Student: The target is a BLUF domain-containing protein from Hyphomonas.

Target sequence: MYRLIYISSASEDISATDIRDILTTAVSNNRDMEITGLLMYNGLNFMQVLEGKRDDIEPLFEKISNDKRHVSVASILQGDADTRIFAPWAMLFKKVKPETAEDDVPEVTMSEIMALDMPDNVRTIIKNFDNLLG

Starting minibinder: LSKKEKRSREKFEIMVKFVVNLLKDMKGVKLKKIKVRGNRLVFFVKDKVDDSDDDDEANYKMLIELLYKGKKNDKFLKKQGKKAMKEYDQ

Predicted structure:
Amino acid sequence: MYRLIYISSASEDISATDIRDILTTAVSNNRDMEITGLLMYNGLNFMQVLEGKRDDIEPLFEKISNDKRHVSVASILQGDADTRIFAPWAMLFKKVKPETAEDDVPEVTMSEIMALDMPDNVRTIIKNFDNLLG
Amino acid sequence: LSKKEKRSREKFEIMVKFVVNLLKDMKGVKLKKIKVRGNRLVFFVKDKVDDSDDDDEANYKMLIELLYKGKKNDKFLKKQGKKAMKEYDQ
Repeated sequence: MYRLIYISSASEDISATDIRDILTTAVSNNRDMEITGLLMYNGLNFMQVLEGKRDDIEPLFEKISNDKRHVSVASILQGDADTRIFAPWAMLFKKVKPETAEDDVPEVTMSEIMALDMPDNVRTIIKNFDNLLG
Repeated sequence: LSKKEKRSREKFEIMVKFVVNLLKDMKGVKLKKIKVRGNRLVFFVKDKVDDSDDDDEANYKMLIELLYKGKKNDKFLKKQGKKAMKEYDQ
């Protein structure tokens, strides 16, 4: 099992429709590749956790890094992982501001995320991103 | 400096600050140094208990690579690295 966490700056042109397209594409592709994870968006930055096979995660991250909707990208954490944190979800989504995505997009609360069993370093990354002002 | 490039730099600076604050909050790690590689800032992170002076990349716990997708500018990136290291040490 491999886990990769990145943060990026969203492009200025990103729209609510773009967010829905990112999620729809992520759910479809992740299901086919048995990838699970979390995507957070605060109006300026994305943070994403990806879990799955290394041979699937690394090429996906390359595509994300070249995507015009991501202006700057940082890989924060990557390596072997014992278990999936987000096993039930092809892509769990947390909206930080009400206007960042359309109303029909499924999302979770910070309390629901923090209730999951996860390593301390992953928990710290998620908390720090949630505190990042968008 | 164009308005587009100025905005790209501002967004990059926000990400640099995020990485610094994150590394300050992470338990058991220590930021050792920051290097410019191409259009990236690379944060070299060690285990807090690692006393070794060995600079081999295999001896670092992790490397955080922050890609700047704006126009390449080694001077800007070096300045950001120095600023980030100073902020981490505060």

Tutor: All structures and binding outcomes here are computed predictions, with no experimental measurements behind them.

Student: In the binder, does aspartate in place of Asn21, with proline in place of Asp25, improve binding, or is it a liability?

Tutor: It's a severe predicted liability. In the starting design's first helix, Asp25 hydrogen-bonds to target Asn128, and Asn21 grazes that residue. The variant has no reliable docked position. Proline cannot make that bond and may distort the helix, though the mutations aren't separated.

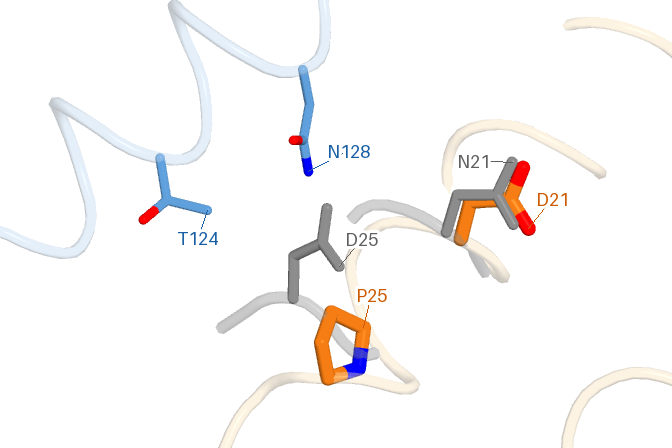
Proline at 25 and aspartate at 21 near target Thr124 and Asn128, with old side chains gray, new ones orange and target residues blue. Dashes in these pictures mark polar contacts in a single prediction; the text counts only contacts that most of the models share.

Student: With glutamine in place of Met15, does the variant bind more tightly than the current lead, our starting design?

Tutor: No, far less tightly in the prediction, with no convincing placement. Met15 rests against target Ile7, Ser8, Ser9, Ser72, Val73 and Ala74. Burying a polar amide against this partly nonpolar strand surface is probably costly.

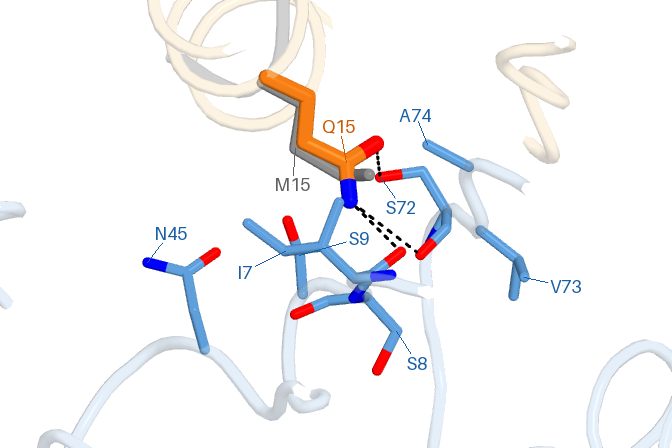
Glutamine in place of Met15, near target Ile7, Ser8, Ser9 and Ala74.

Student: Lysine in place of Arg7, with glycine in place of Lys11, leaves binding about equal. True or false?

Tutor: True, as modelled. Arg7's salt bridge to target Glu12 disappears, as does Lys11's hydrogen bond to target Ala10. However, the glycine backbone bonds to target Ser9, and binder Ile14 and Phe18 gain contacts with target Leu132 and Ile76, perhaps compensating. Neither mutation is kept.

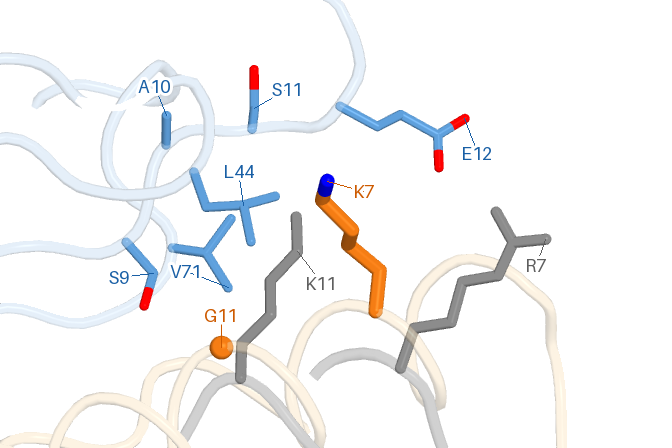
Lysine at 7 and glycine at 11, near target Ser9, Ala10 and Glu12.

Student: Does leucine in place of Glu65 help or hurt?

Tutor: It hurts predicted binding. Either residue, on the binder's third strand, makes a backbone hydrogen bond with target Ser75. Binder Met15 loses contact with target Ala74, but the contacts offer no clear explanation.

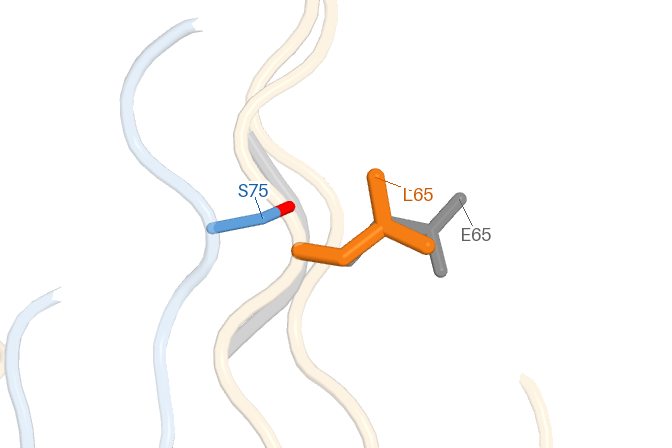
Leucine in place of Glu65, beside target Ser75.

Student: Does tyrosine in place of Phe12 tighten binding?

Tutor: No, the computed binding is about the same. Both rings only brush target Ser72. Binder Met15's contact with target Ala74 and Glu65's bond with target Ser75 drop out without evident cost. Phenylalanine stays.

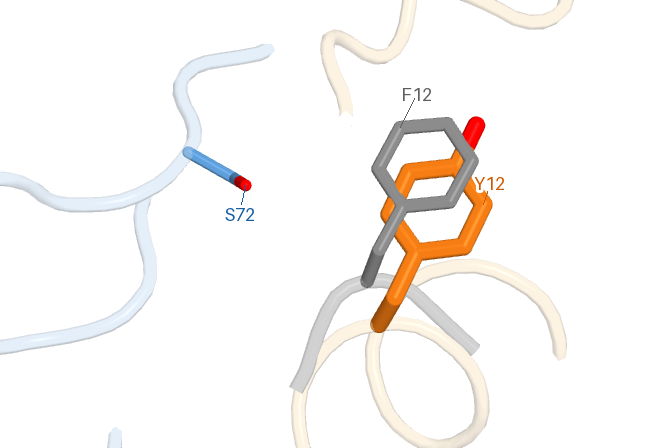
Tyrosine in place of Phe12, beside target Ser72.

Student: A variant with tyrosine in place of Asp25 matches the current lead. True or false?

Tutor: False; it is predicted to bind far worse, and its placement is uncertain. The short aspartate hydrogen-bonds to target Asn128, and a bulky ring may be unable to fit there while preserving that bond.

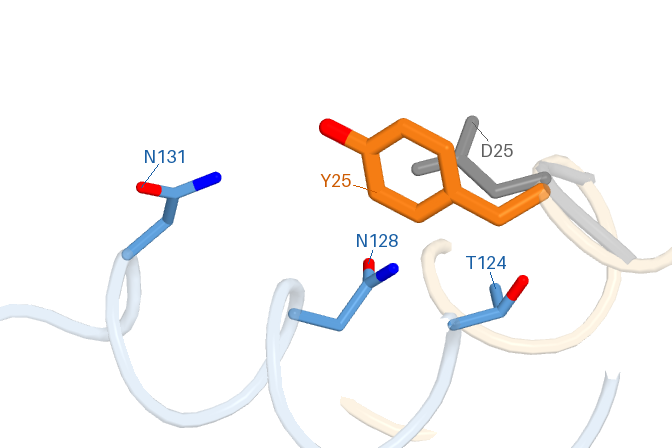
Tyrosine in place of Asp25, overlaid on the earlier pose near target Thr124, Asn128 and Asn131.

Student: Is isoleucine in place of the binder's Ser8 an improvement or a liability?

Tutor: An improvement in predicted binding, and this becomes the current lead. Serine hardly reaches target Val71, whereas isoleucine settles against it. The larger hydrocarbon side chain plausibly shields that nonpolar surface from water.

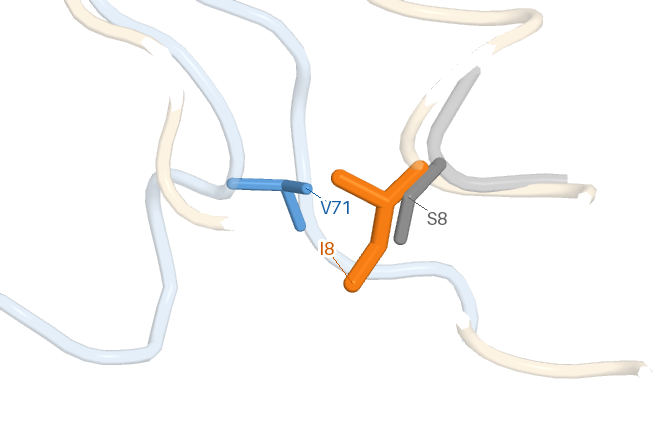
Isoleucine in place of binder Ser8, beside target Val71.

Student: Does phenylalanine in place of Leu22, with glycine in place of Lys69, give tighter binding?

Tutor: No, much weaker binding is expected. Leu22 fits against target Thr124, Ile125 and Asn128; the ring instead meets Ile76 and Ile125. Lys69, in a loop, hydrogen-bonds to the target backbone at Ser65, Asp67 and His70, while glycine offers only a backbone bond to Ser72. Binder Met26 and Glu65 also lose contacts. Either mutation could be responsible.

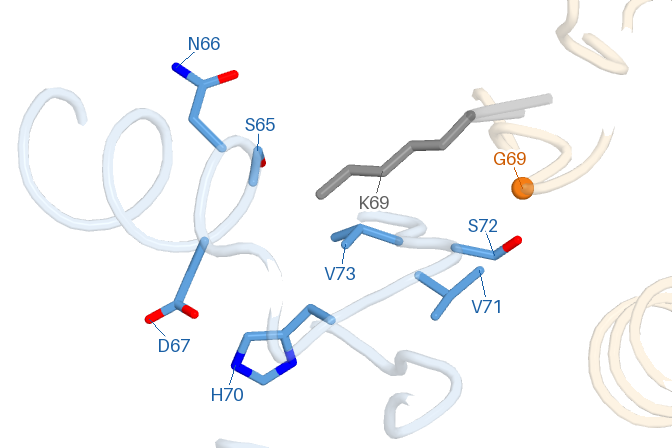
Glycine in place of Lys69, near target Ser65, Asp67, His70 and Ser72.

Student: Tyrosine in place of Met26, plus phenylalanine in place of Glu65, makes little difference. True or false?

Tutor: False; predicted binding is far worse, and no dependable complex emerges. Met26 lies against target Asn121 and Ile125, while Glu65 pairs with the backbone of target Ser75. A rigid ring may fit poorly where the flexible methionine sits, but that mutation isn't isolated.

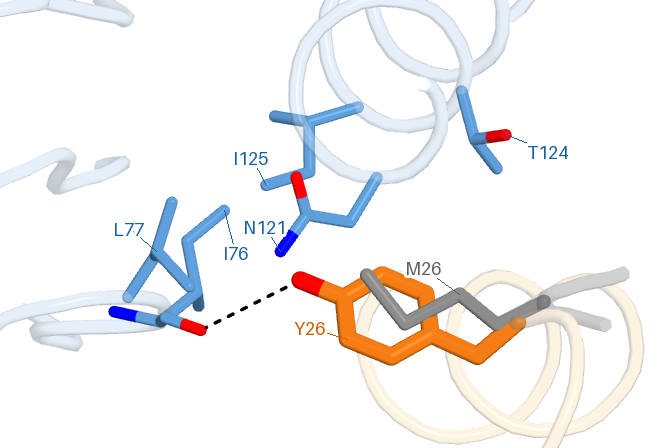
Tyrosine in place of Met26, near target Asn121, Thr124 and Ile125.

Student: Does arginine in place of Met15 strengthen binding or weaken it?

Tutor: It greatly weakens modelled binding, leaving the docking unresolved. Methionine covers target Ile7, Ser8, Ser9 and Ala74 in the current lead. As with glutamine, the likely problem is a polar group in a sheltered site, now with added charge and length.

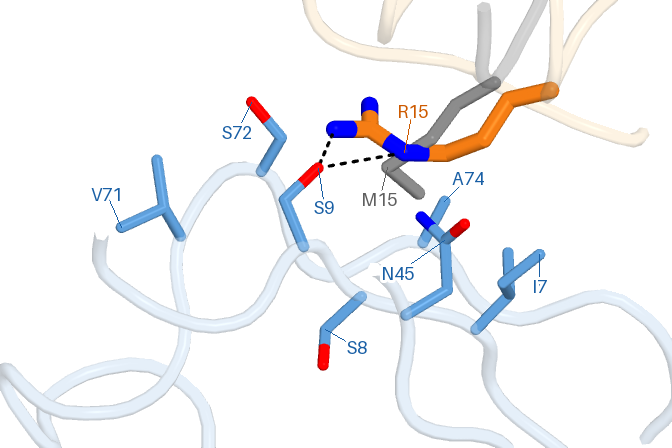
Arginine in place of Met15, near target Ile7, Ser8, Ser9 and Ala74.

Student: With phenylalanine in place of Leu22 and histidine in place of Leu67, is binding tighter?

Tutor: No, it is predicted to be far weaker, with no trustworthy arrangement. In the current lead, Leu67 touches target Val73 and pairs with its backbone, while Leu22 meets the target helix around Ile125. Both variants carrying Phe22 fare badly, which suggests crowding, although each has another mutation.

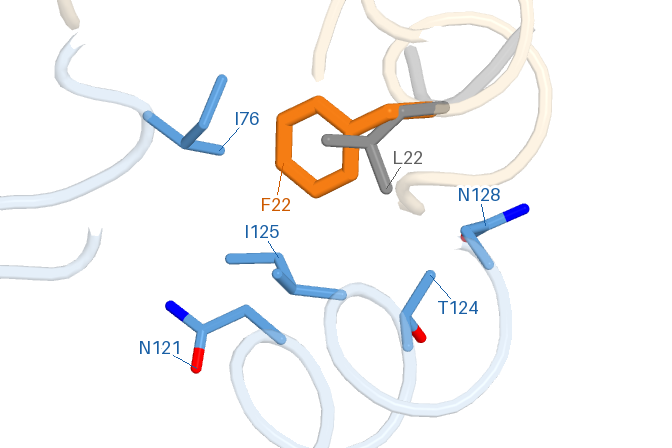
Phenylalanine in place of Leu22, near target Thr124, Ile125 and Asn128.

Student: Isoleucine in place of Met15, with phenylalanine in place of Glu65, binds about like the current lead. True or false?

Tutor: False; it binds better in the prediction, and both mutations carry forward. Ile15 retains target Ile7, Ser8 and Ser9, exchanging Ala74 for Ser72. Phe65 preserves the backbone bond to target Ser75, and binder Lys11 gains one to target Ser9. Isoleucine keeps position 15 nonpolar, which probably suits it, but the credit belongs to the pair.

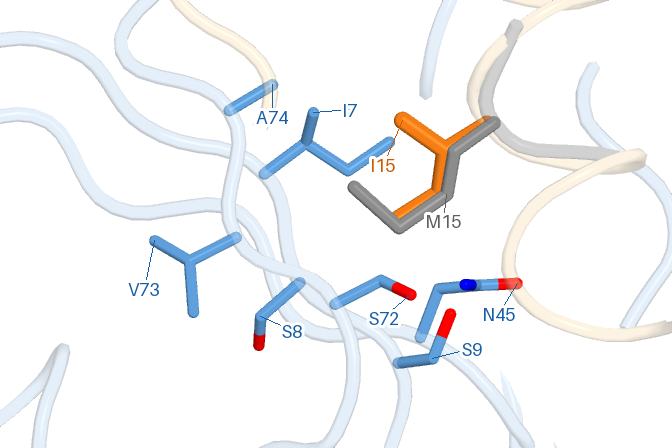
Isoleucine in place of Met15, near target Ile7, Ser8, Ser9 and Ser72.

Student: Is alanine in place of Phe12 a benefit or a liability?

Tutor: A major predicted liability, and the binder sits differently. Phe12 only skims target Ser72, and alanine makes no lasting contact, so direct contacts explain little. Since tyrosine is tolerated, a large ring may support the binder's own structure.

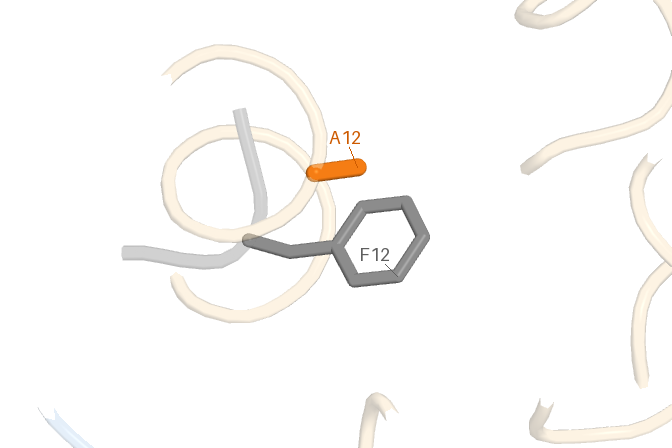
Alanine in place of Phe12, with the earlier binder overlaid on the new pose and no target residue close enough to draw.

Student: Does arginine in place of Phe12, with valine in place of Leu67, bind more tightly?

Tutor: No, less tightly, as computed. Arg12 still just brushes target Ser72, and Val67 keeps the backbone bond to target Val73. Binder Phe65 gains contact with target Ser75, while Lys69 loses target Val71. Removing the ring at 12 may matter again, but valine could contribute.

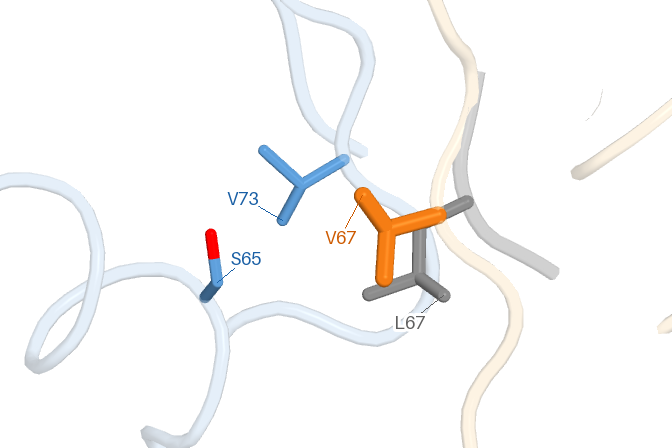
Valine in place of Leu67, near target Ser65 and Val73.

Student: Methionine in place of Ile15, with serine in place of Lys69, leaves binding unchanged. True or false?

Tutor: False; predicted binding falls sharply. Methionine keeps target Ile7 and Ser8 but loses Ser9 and Ser72. Ser69 bonds to the target backbone at Ser72 instead of Ser65, Asp67 and His70. Because methionine serves in earlier leads, I suspect serine's short reach, though this pair cannot establish that.

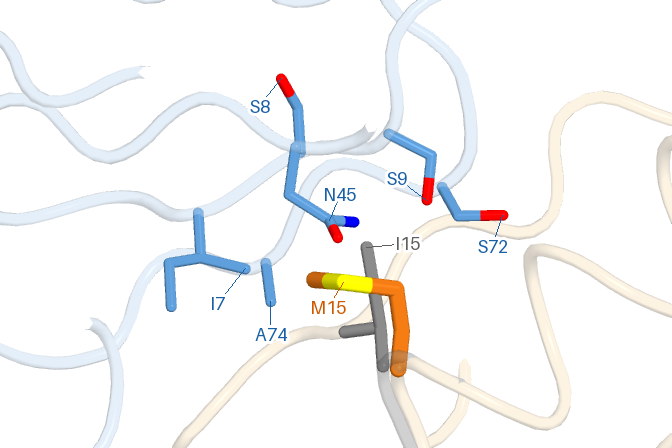
Methionine in place of Ile15, near target Ile7, Ser8, Ser9 and Ser72.

Student: Do aspartate in place of Phe65 and tyrosine in place of Lys69 help or hurt?

Tutor: They hurt modelled binding. Asp65 maintains the backbone bond to target Ser75. Tyr69 lies along target Val71, Ser72 and Val73 and bonds to Ser65, but lacks lysine's bonds to Asp67 and His70. Binder Ile15 also loses target Ser9. The ring's contacts may not repay the missing bonds, and aspartate may carry its own cost.

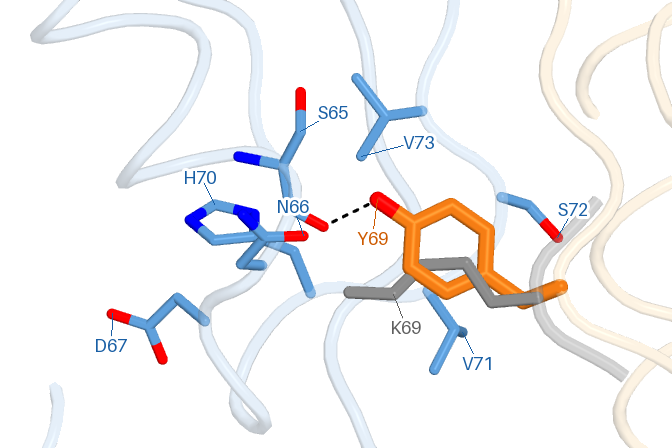
Tyrosine in place of Lys69, near target Ser65, Asp67, His70 and Val71.

Student: Is binding tighter with phenylalanine in place of Met62 and tyrosine in place of Phe65?

Tutor: No, it is expected to be about as tight, so neither is kept. Met62 grazes target Ile76 and Leu77, and phenylalanine grazes only Ile76. Tyr65 retains the backbone bond to target Ser75, so little changes at the interface.

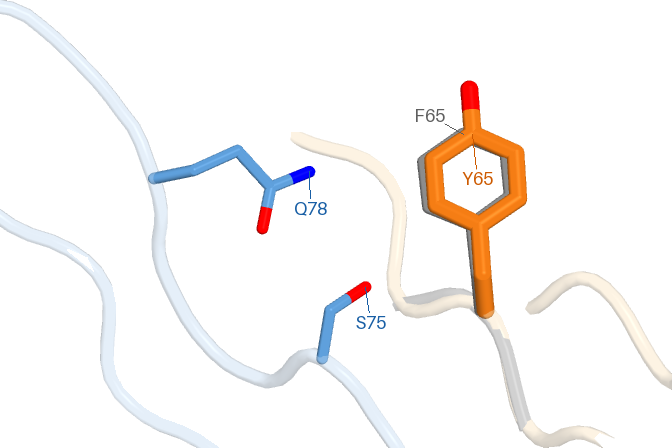
Tyrosine in place of Phe65, near target Ser75 and Gln78.

Student: Alanine in place of Arg7, with lysine in place of Leu67, equals the current lead. True or false?

Tutor: False; predicted binding improves, making this the current lead. Lys67 keeps the backbone bond to target Val73 and adds a hydrogen bond to target Asn66. Ala7 gives up the salt bridge to target Glu12, and binder Ile15 loses target Ser8, Ser9 and Ser72. Lysine's long reach to a polar partner may outweigh those losses, though neither mutation appears alone.

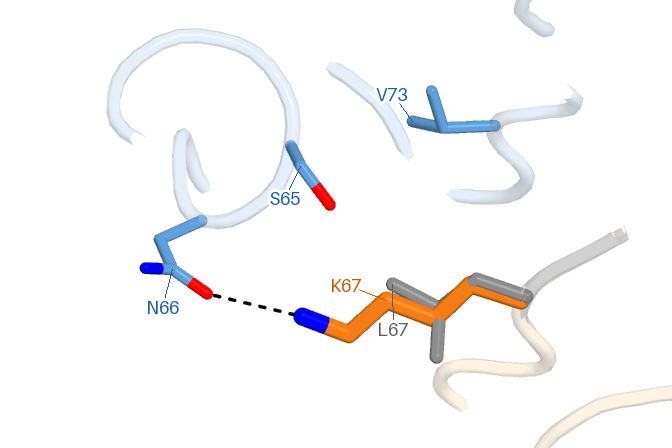
Lysine in place of Leu67, near target Ser65, Asn66 and Val73.

Student: Does glutamate in place of Lys3, with lysine in place of Ala7, improve binding, or is it a liability?

Tutor: Neither; the prediction is neutral, and the current lead stays. Neither residue at position 3 holds a target contact, and lysine at 7, like alanine, scarcely reaches target Glu12. These charges seem too peripheral to matter much.

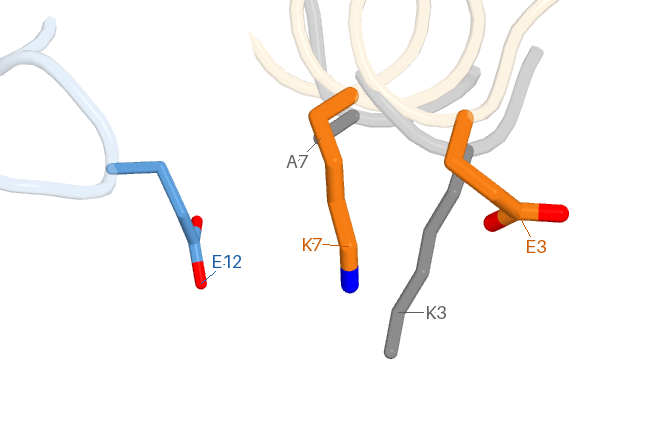
Glutamate at 3 and lysine at 7, with target Glu12.

Student: Which design ranks highest overall?

Tutor: The one carrying Ala7, Ile8, Ile15, Phe65 and Lys67. It is predicted to bind far better than the start, with a confidently modelled interface.

Its sequence: LSKKEKAIREKFEIIVKFVVNLLKDMKGVKLKKIKVRGNRLVFFVKDKVDDSDDDDEANYKMLIFLKYKGKKNDKFLKKQGKKAMKEYDQ

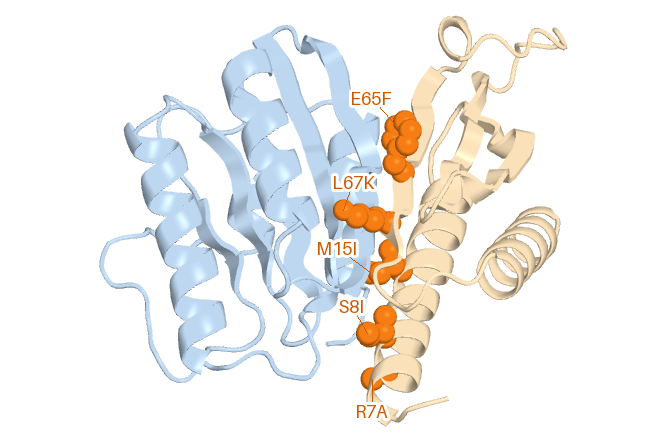
The whole final complex, with the target pale blue, the binder pale orange and side chains that differ from the start as orange spheres.

Student: What does this target want from a binder?

Tutor: The predictions favor a nonpolar face on and just after the binder's first helix: isoleucine at 8, isoleucine or methionine at 15 against target Ile7, Phe18 against target Ile7 and Phe129, and Leu22 and Met26 around target Ile125. Polar contacts flank it, with binder Asp25 bonding to target Asn128 and Lys11 to target Ser9, Ala10 and Glu12. An aromatic residue at 12 is favored despite its slight contact.

They also favor a binder strand whose backbone at 65 and 67 pairs with target Ser75 and Val73. Phenylalanine or tyrosine suits 65, while lysines at 67 and 69 reach target Asn66 and the neighboring backbone. Binder positions 3 and 7 appear forgiving.

The mutations to avoid, by these predictions, are glutamine or arginine at 15, alanine at 12, tyrosine at 25 and leucine at 65. Proline at 25, rings at 22 or 26 and replacements for Lys69 also look unfavorable, although that evidence comes only from paired mutations.